# Minibinder mutations against a putative gamma-glutamylcyclotransferase

The target is a putative gamma-glutamylcyclotransferase from Hypericibacter, or possibly one domain of it.

Target sequence: MRLFFFGSLMDADLLRLVLDRDTSDIEHRAAEILGYERRRARNESFPIIVPTPGGRVEGRLVTGLTAEDVARIQWYESDDYALRPCVVKAGERRHDAQVFLATASLEDEGVAWEFDHWVAVEKTMCLSLAREIMSHYGQISSTELVERWPDMKARAMAQHFGEPAAQPVRRRAGARR

Starting binder: SERRRELEARLAEIEREQKEVREERNELLRRYGVKADHAEFWSYSYRLFRLTMQKLAVLAELR

Co-folded model of the target and the binder:
Amino acid sequence: MRLFFFGSLMDADLLRLVLDRDTSDIEHRAAEILGYERRRARNESFPIIVPTPGGRVEGRLVTGLTAEDVARIQWYESDDYALRPCVVKAGERRHDAQVFLATASLEDEGVAWEFDHWVAVEKTMCLSLAREIMSHYGQISSTELVERWPDMKARAMAQHFGEPAAQPVRRRAGARR
Amino acid sequence: SERRRELEARLAEIEREQKEVREERNELLRRYGVKADHAEFWSYSYRLFRLTMQKLAVLAELR
């Protein structure tokens, strides 16, 4: 299977963290998908691509992924994205691949997402968050991951800023003297 | 029911403030792109973080 990455998984450190293995066997080629623009997903640090006549998005055509690698990526991307067939250009040639397209759960923030900005500014927090996410791989479903996502983000940001995370509402217990 | 209406009004106010802060951050990104000042970007992220914590507390009380 060939995947086209257009967002944070273009980062080697994040990809290695998600796959939980040495990734030196994985081939990356510069590629572009036509007819899209890359936008920030609302309330998130990661992007979506949106249909845009005349647009193009630079990314990576990735090969050498195992079935387990694909399963980990699919779970990490959760129900927010769906794999869809696509055609990408690498050099002068076209290649069939698959790409993660946003589902209705993700909205366009209306501003471009820039990989170099993400690397310089947001990556460190996103790696910490991804580490927590992947600690649950094989233990919870994609649906449960989506349900826990707001709490995971809150903990990662609280840790980043040095503040306590929000506490969930607890059932009341009788007071003791 | 009065408490629920209070919480729902608070939630709406938090969401309005989140939208305003996002729009300011988005203007920073549109204007400067990759050259956007990191500290200014993080100041918006911090304000959004604080609003998110307040929202989660309200949502927890509404359940």
């Amino acid at each position: 299977m060939r995947l086209f990455f257009f967002g944070s998984l273009m980062d080697a450190d994040l990809l290695r963290l998600v796959l939980d293995r040495d990734t030196s066997d994985i081939e990356h080629r510069a590629a572009e998908i036509l007819g899209y623009e890359r936008r920030r997903a609302r309330n998130e640090s990661f992007p979506i691509i949106v249909p845009t006549p005349g647009g193009r998005v630079e990314g990576r055509l990735v090969t050498g992924l195992t079935a387990e690698d694909v399963a980990r990526i699919q779970w990490y991307e959760s129900d927010d994205y769906a794999l869809r067939p696509c055609v990408v250009k690498a050099g002068e040639r076209r290649h069939d691949a698959q790409v993660f397209l946003a589902t209705a759960s993700l909205e366009d923030e209306g501003v471009a997402w820039e990989f170099d900005h993400w690397v310089a500014v947001e990556k460190t927090m996103c790696l910490s968050l991804a580490r927590e996410i992947m600690s649950h791989y094989g233990q919870i479903s994609s649906t449960e991951l989506v349900e826990r996502w707001p709490d995971m983000k809150a903990r990662a940001m609280a840790q980043h800023f040095g503040e306590p995370a929000a506490q969930p509402v607890r059932r009341r217990a009788g007071a003791r003297r | 029911s009065e408490r629920r209406r209070e919480l729902e009004a608070r939630l709406a106010e938090i969401e309005r403030e989140q939208k305003e802060v996002r729009e300011e951050r988005n203007e920073l990104l549109r204007r400067y792109g990759v050259k956007a000042d990191h500290a200014e970007f993080w100041s918006y992220s911090y304000r959004l973080f604080r609003l998110t914590m307040q929202k989660l507390a309200v949502l927890a009380e509404l359940r």

All structures and changes in binding described here come from computation, not measurement.

## 1. N26K, L29H, V34A

Against the starting binder, the first reference, this mutant is predicted to destabilize the complex severely. In binder helix 1, N26 normally hydrogen-bonds to target E109 and L29 covers target V111 and H117, while loop residue V34 meets target E114, D116 and H117. The mutant has no reliable placement, perhaps because so much neighbouring packing changes at once.

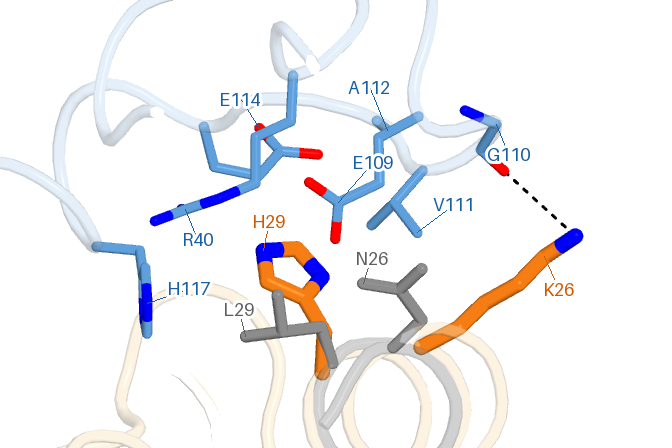
Binder L29H and N26K near target E109, V111 and H117, with old side chains gray, new ones orange and target residues blue. The close-ups each come from a single predicted structure, whose polar contacts are dashed; a bond that most other predictions lack is treated as absent in the text.

## 2. N26Q, V34I

The modelled interface deteriorates with N26Q and V34I. The longer Q26 bonds to the backbone of target E109, and I34 loses target D116. Binder R22 also gives up its salt bridge to E109, and R30 its bond to the target G110 backbone, suggesting a polar network sensitive to side-chain length.

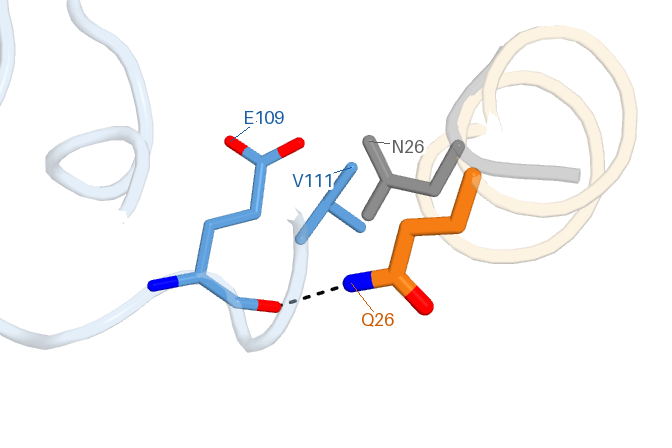
Binder N26Q with target E109 and V111.

## 3. R30F, F41Y

This pair is predicted to destabilize the complex. On helix 2, Y41 keeps the phenylalanine's packing and adds hydrogen bonds to target R40 and E122. F30, however, cannot replace the arginine's bond to target G110 and only grazes target V111. That loss may outweigh the gain.

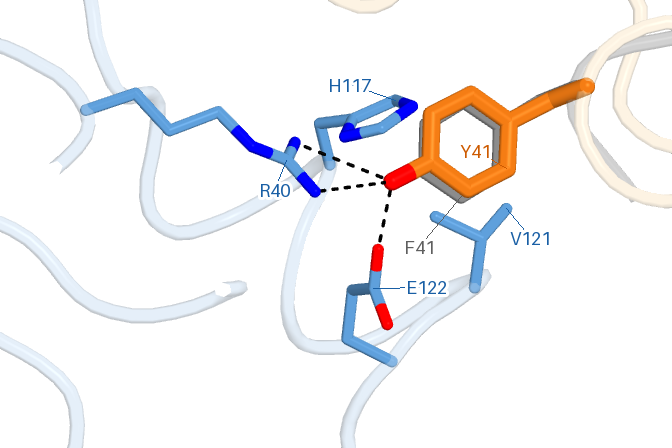
Binder F41Y among target R40, H117, V121 and E122.

## 4. R22H, Y46N

With R22H and Y46N, the modelled interface deteriorates sharply, leaving no dependable binding mode. Histidine is shorter than R22 and mostly neutral, a poor partner for target E109. Asparagine lacks the ring that Y46, on helix 2, lays against target F161 and E163.

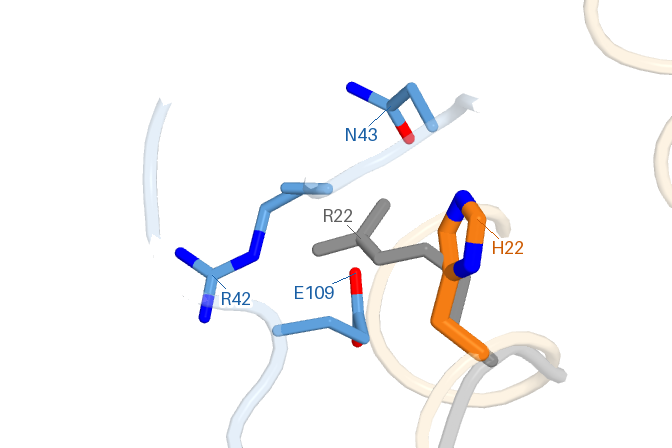
Binder R22H, overlaid on the earlier pose, near target R42, N43 and E109.

## 5. R22Q, S45F

Strong destabilization is predicted for R22Q with S45F. Glutamine removes the charge that pairs with target E109, and phenylalanine adds bulk on helix 2 where serine just brushes target M157 and F161. Either could explain why the binder's position becomes uncertain.

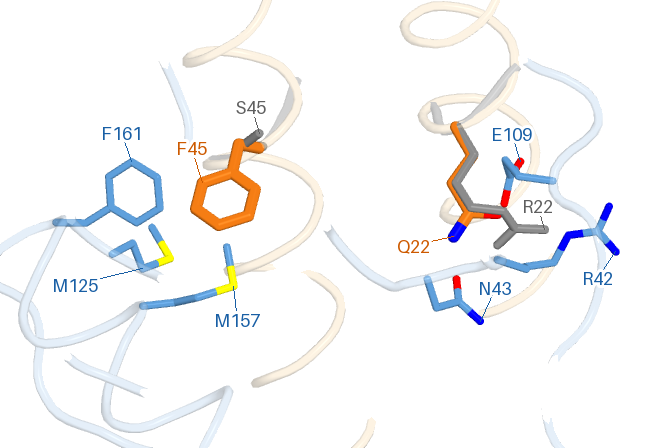
Binder R22Q and S45F, overlaid on the earlier pose, near target E109, M157 and F161.

## 6. F49Y, E61L

These mutations leave the modelled interface essentially as good as before, and the reference stays. On helix 2, Y49 retains the packing against target M157, A158 and F161 and adds a hydrogen bond to target E163. L61 loses a marginal contact with target V169. The extra hydroxyl appears tolerated, with no clear benefit.

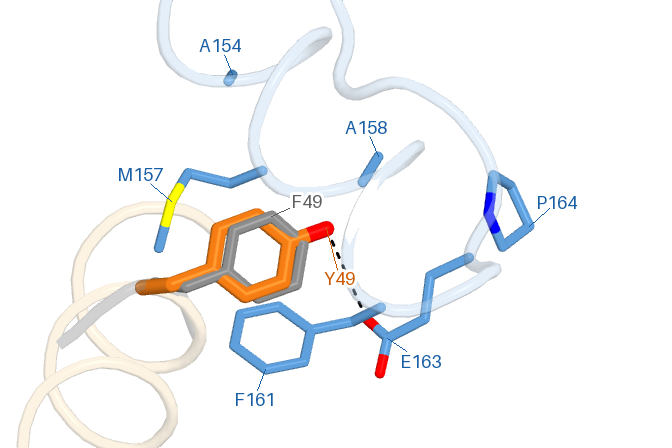
Binder F49Y beside target M157, A158, F161 and E163.

## 7. R22K, N26Y

The modelled interface deteriorates badly with R22K and N26Y, and the binder cannot be placed with confidence. Both original residues engage target E109. Lysine keeps the charge but lacks arginine's forked hydrogen-bonding group, while tyrosine may be too large for the asparagine's place beside target V111.

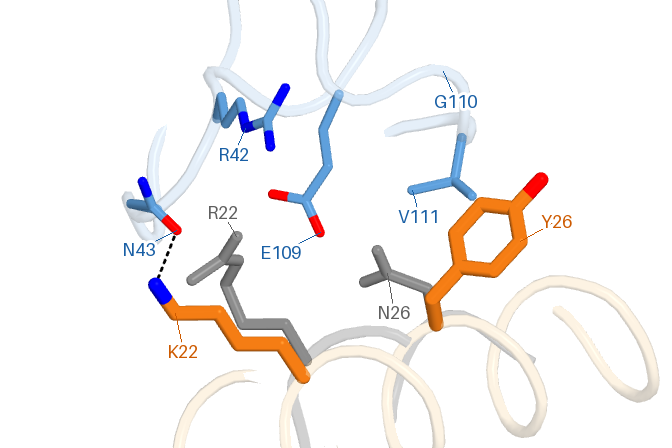
Binder N26Y and R22K near target R42, E109 and V111.

## 8. R22D, M53W

This combination is predicted to destabilize the complex heavily. Aspartate might suit nearby target R42, but it would repel target E109, the arginine's salt-bridge partner. Tryptophan enlarges a helix 2 residue that rests on target A166. No trustworthy pose remains to separate these effects.

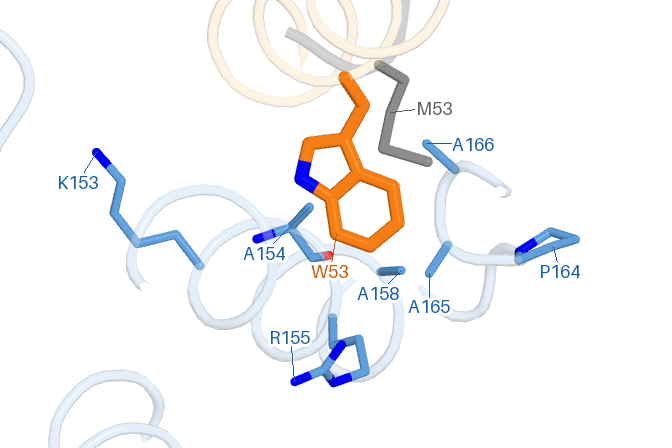
Binder M53W, overlaid on the earlier pose, near target A154, A158 and A166.

## 9. R22M, W42F, Y46L

Here the modelled interface deteriorates drastically, with no settled pose. M22 cannot form a salt bridge, and the smaller F42 and L46 offer less surface where helix 2 covers target V121, M125, H160 and F161. Every R22 replacement so far accompanies a large decline, though none is made alone.

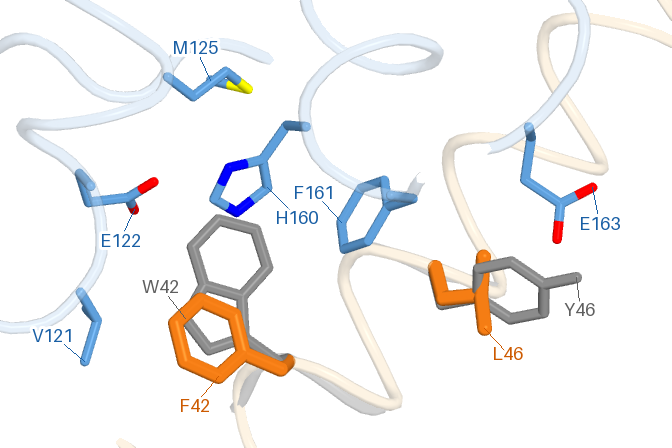
Binder W42F and Y46L near target V121, M125, H160 and F161.

## 10. R30K, V34I, F49T

The triple mutant is predicted to destabilize the complex. K30 rests on target V111 without the bond to G110, and I34 loses target E114. The small T49 touches target A154 and M157 but no longer reaches F161. The binder shifts, and its Y46 and R50 release target E163, so both helices appear less well anchored.

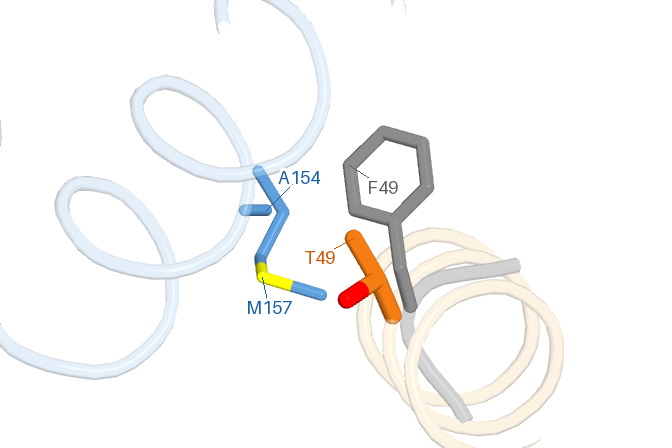
Binder F49T with target A154 and M157, the old binder overlaid on the new pose.

## 11. N26L, L29Y, E61R

A large destabilization is predicted for these mutations, and no convincing pose emerges. Leucine cannot make the hydrogen bond from N26 to target E109, and tyrosine may crowd the space L29 occupies against target V111 and H117. Position 61 is peripheral and a less likely cause.

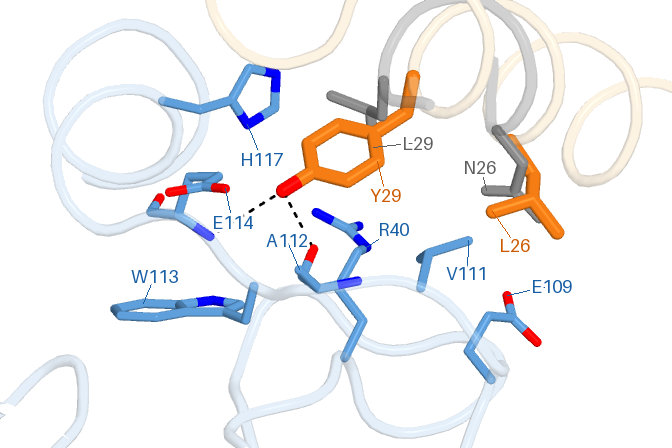
Binder L29Y and N26L near target E109, V111 and H117.

## 12. H38E, T52Y

The modelled interface improves with H38E and T52Y, and this mutant becomes the reference. Both lie on helix 2. T52 has no lasting target contact, whereas Y52 reaches P150, K153, A154 and M157 and hydrogen-bonds to the P150 backbone. E38 keeps target V121 but loses A120. The tyrosine's added surface is the likelier contributor, though it is not tested separately.

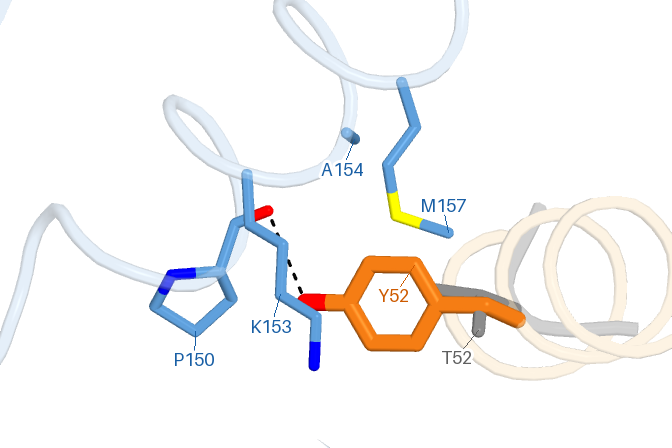
Binder T52Y against target P150, K153, A154 and M157.

## 13. V34P, S45E

Together, V34P and S45E are predicted to stabilize the complex, and both carry forward. In the current reference, V34 meets only target E114. P34 also reaches D116, and its ring may stiffen the binder loop. E45 only skims target M157 and F161. Binder L29 gains packing on target R40, while R22 loses a bond to target N43.

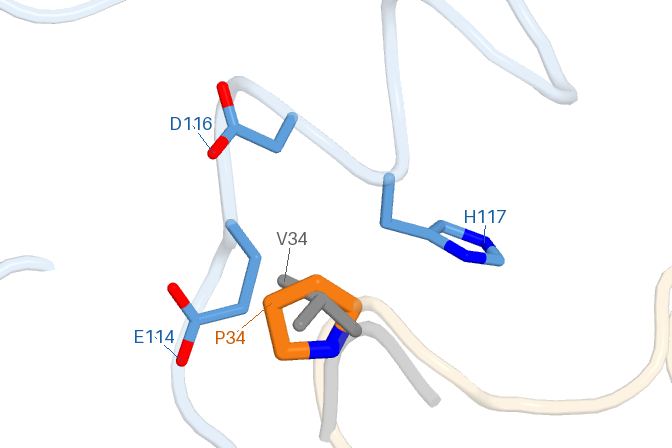
Binder V34P near target E114, D116 and H117.

## 14. A36V, Y44L, L48I

The modelled interface improves with these mutations, making this the new reference. Direct contacts explain little: V36 in the loop grazes target H117 and V121, while on helix 2, I48 grazes target N43 and L44 stays clear. The binder shifts, which may matter more. Its Q18 now bonds to target N43, R25 packs on target R40, and P34 trades target E114 for H117.

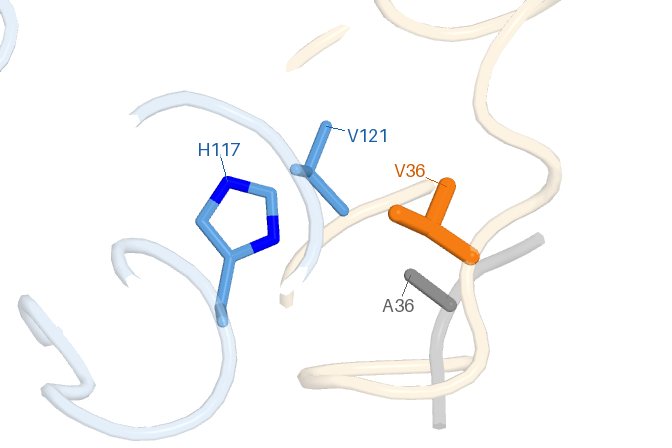
Binder A36V beside target H117 and V121.

## 15. R25E, R30F

This mutant is predicted to destabilize the complex greatly and has no reliable pose. In helix 1 of the reference, R25 lies against target R40 despite their shared charge and forms a salt bridge with target E109. Glutamate could complement R40 but would oppose E109, while F30 again removes the side chain that bonds to target G110.

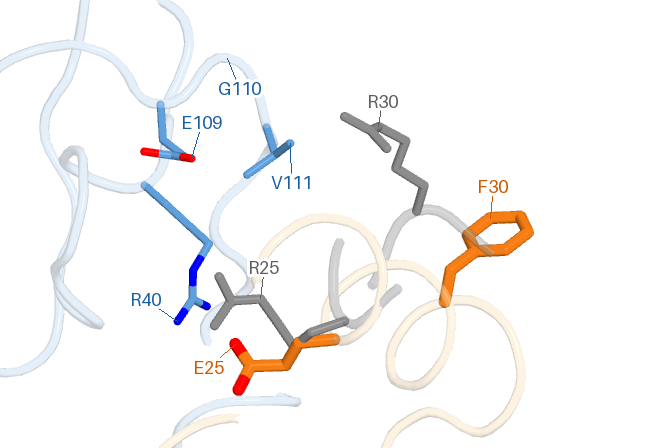
Binder R25E and R30F near target R40, E109, G110 and V111.

## 16. R25G, F49W

With R25G and F49W, the modelled interface deteriorates markedly. Glycine gives up the contacts with target R40 and E109 and may loosen helix 1. W49 keeps target A154 and M157, exchanging K153 for A158. The reference's salt bridge from binder E45 to target R40 also disappears, as does the bond from binder Q18 to target N43.

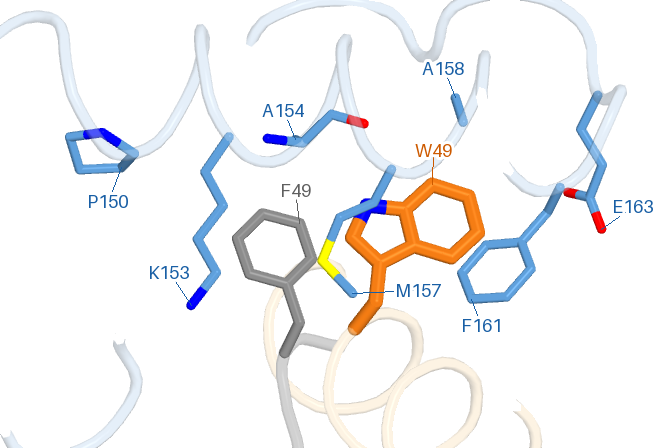
Binder F49W near target K153, A154, M157 and A158.

## 17. Y46H, L56N

Destabilization is predicted for Y46H with L56N. H46 keeps target F161 and bonds to E163, but loses M157. Further along helix 2, the polar N56 leaves target P150, as does binder M53. The new hydrogen bond apparently cannot make up for the lost nonpolar packing.

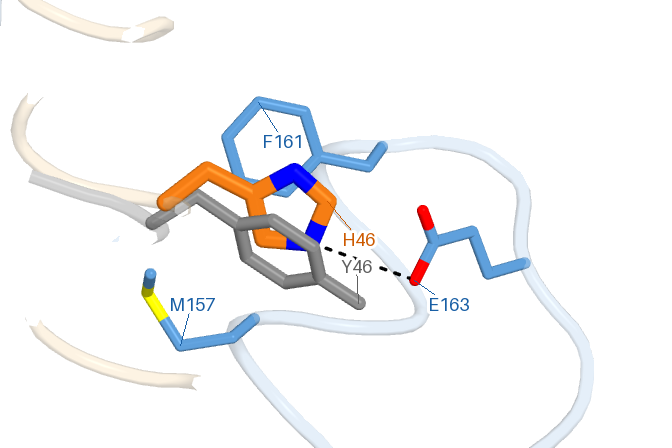
Binder Y46H with target M157, F161 and E163.

## 18. W42R, F49M

The modelled interface deteriorates steeply with this pair, and the binder shifts. Its W42 spans target V121, E122, M125, M157, H160 and F161 and bonds to the V121 backbone. Arginine manages only a bond to H160 and packing on F161, suggesting that this patch favors a broad ring. M49 moves from target K153 and A154 toward F161, keeping M157.

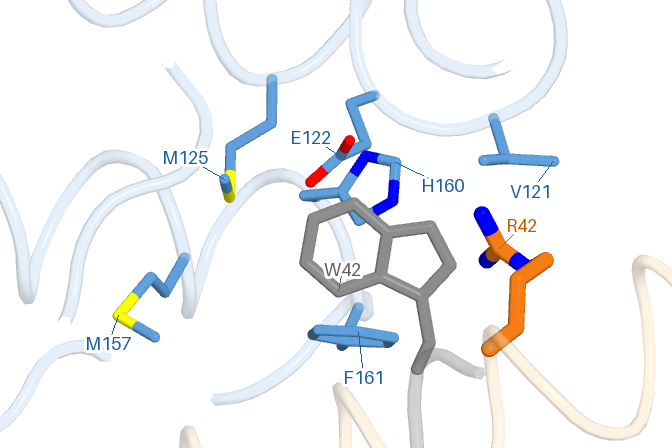
Binder W42R near target V121, M125, H160 and F161.

## 19. W42L, E45D, Y52T

These mutations are predicted to destabilize the complex severely. L42 keeps target V121, H160 and F161 but loses the backbone bond and the rest of the tryptophan's packing. The shorter D45 loses the salt bridge to target R40 while remaining near negatively charged target E122. T52 drops the contact with target N43, where Y52 now rests.

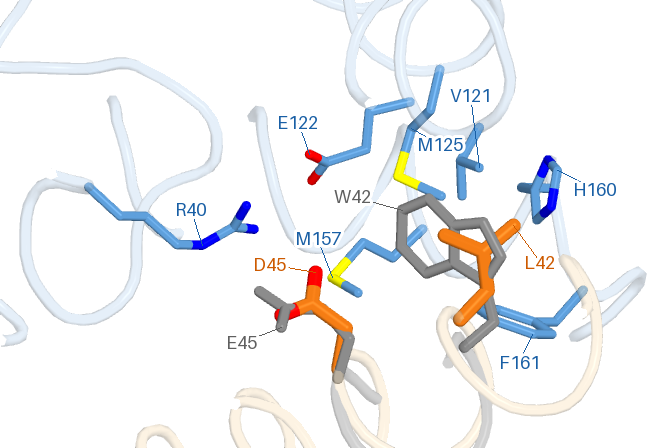
Binder W42L and E45D near target R40, V121, E122 and F161.

## Final design and target preferences

Mutant 14 is the best overall and is predicted to stabilize the complex far more than the starting binder, with a confidently modelled interface. It carries V34P, A36V, H38E, Y44L, S45E, L48I and T52Y.

Final binder: SERRRELEARLAEIEREQKEVREERNELLRRYGPKVDEAEFWSLEYRIFRLYMQKLAVLAELR

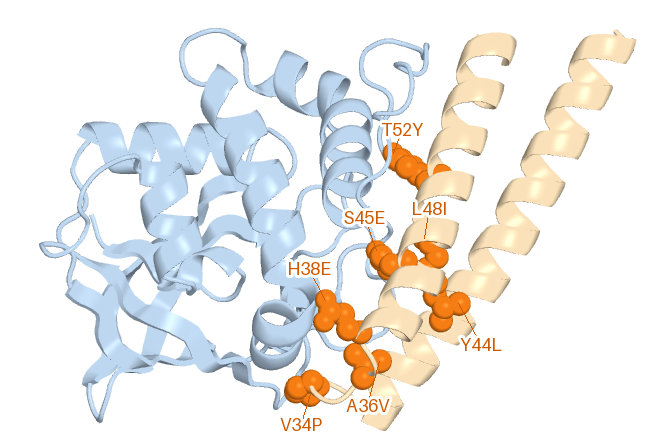
The final complex, with the target pale blue, the binder pale orange and side chains changed from the start as orange spheres.

On binder helix 1, the predictions favor polar side chains around target E109: arginines at 22 and 25 for salt bridges, a compact asparagine at 26, and R30 bonding to the G110 backbone. Binder Q18 reaches target N43, while L29 and the loop's P34 pack around target H117.

On helix 2, they favor aromatic F41, W42, Y46 and F49 over the surface from target V121 to M157 and F161, with tyrosine also tolerated at 49. Binder E45 is long enough to pair with target R40, Y52 rests on target N43, and nonpolar M53 and L56 cover target P150.

Because the mutations come in groups, individual roles remain inferences. The predictions argue against removing the helix 1 arginines merely because like charges lie nearby, enlarging N26, replacing W42, or trading nonpolar packing for an extra hydrogen bond.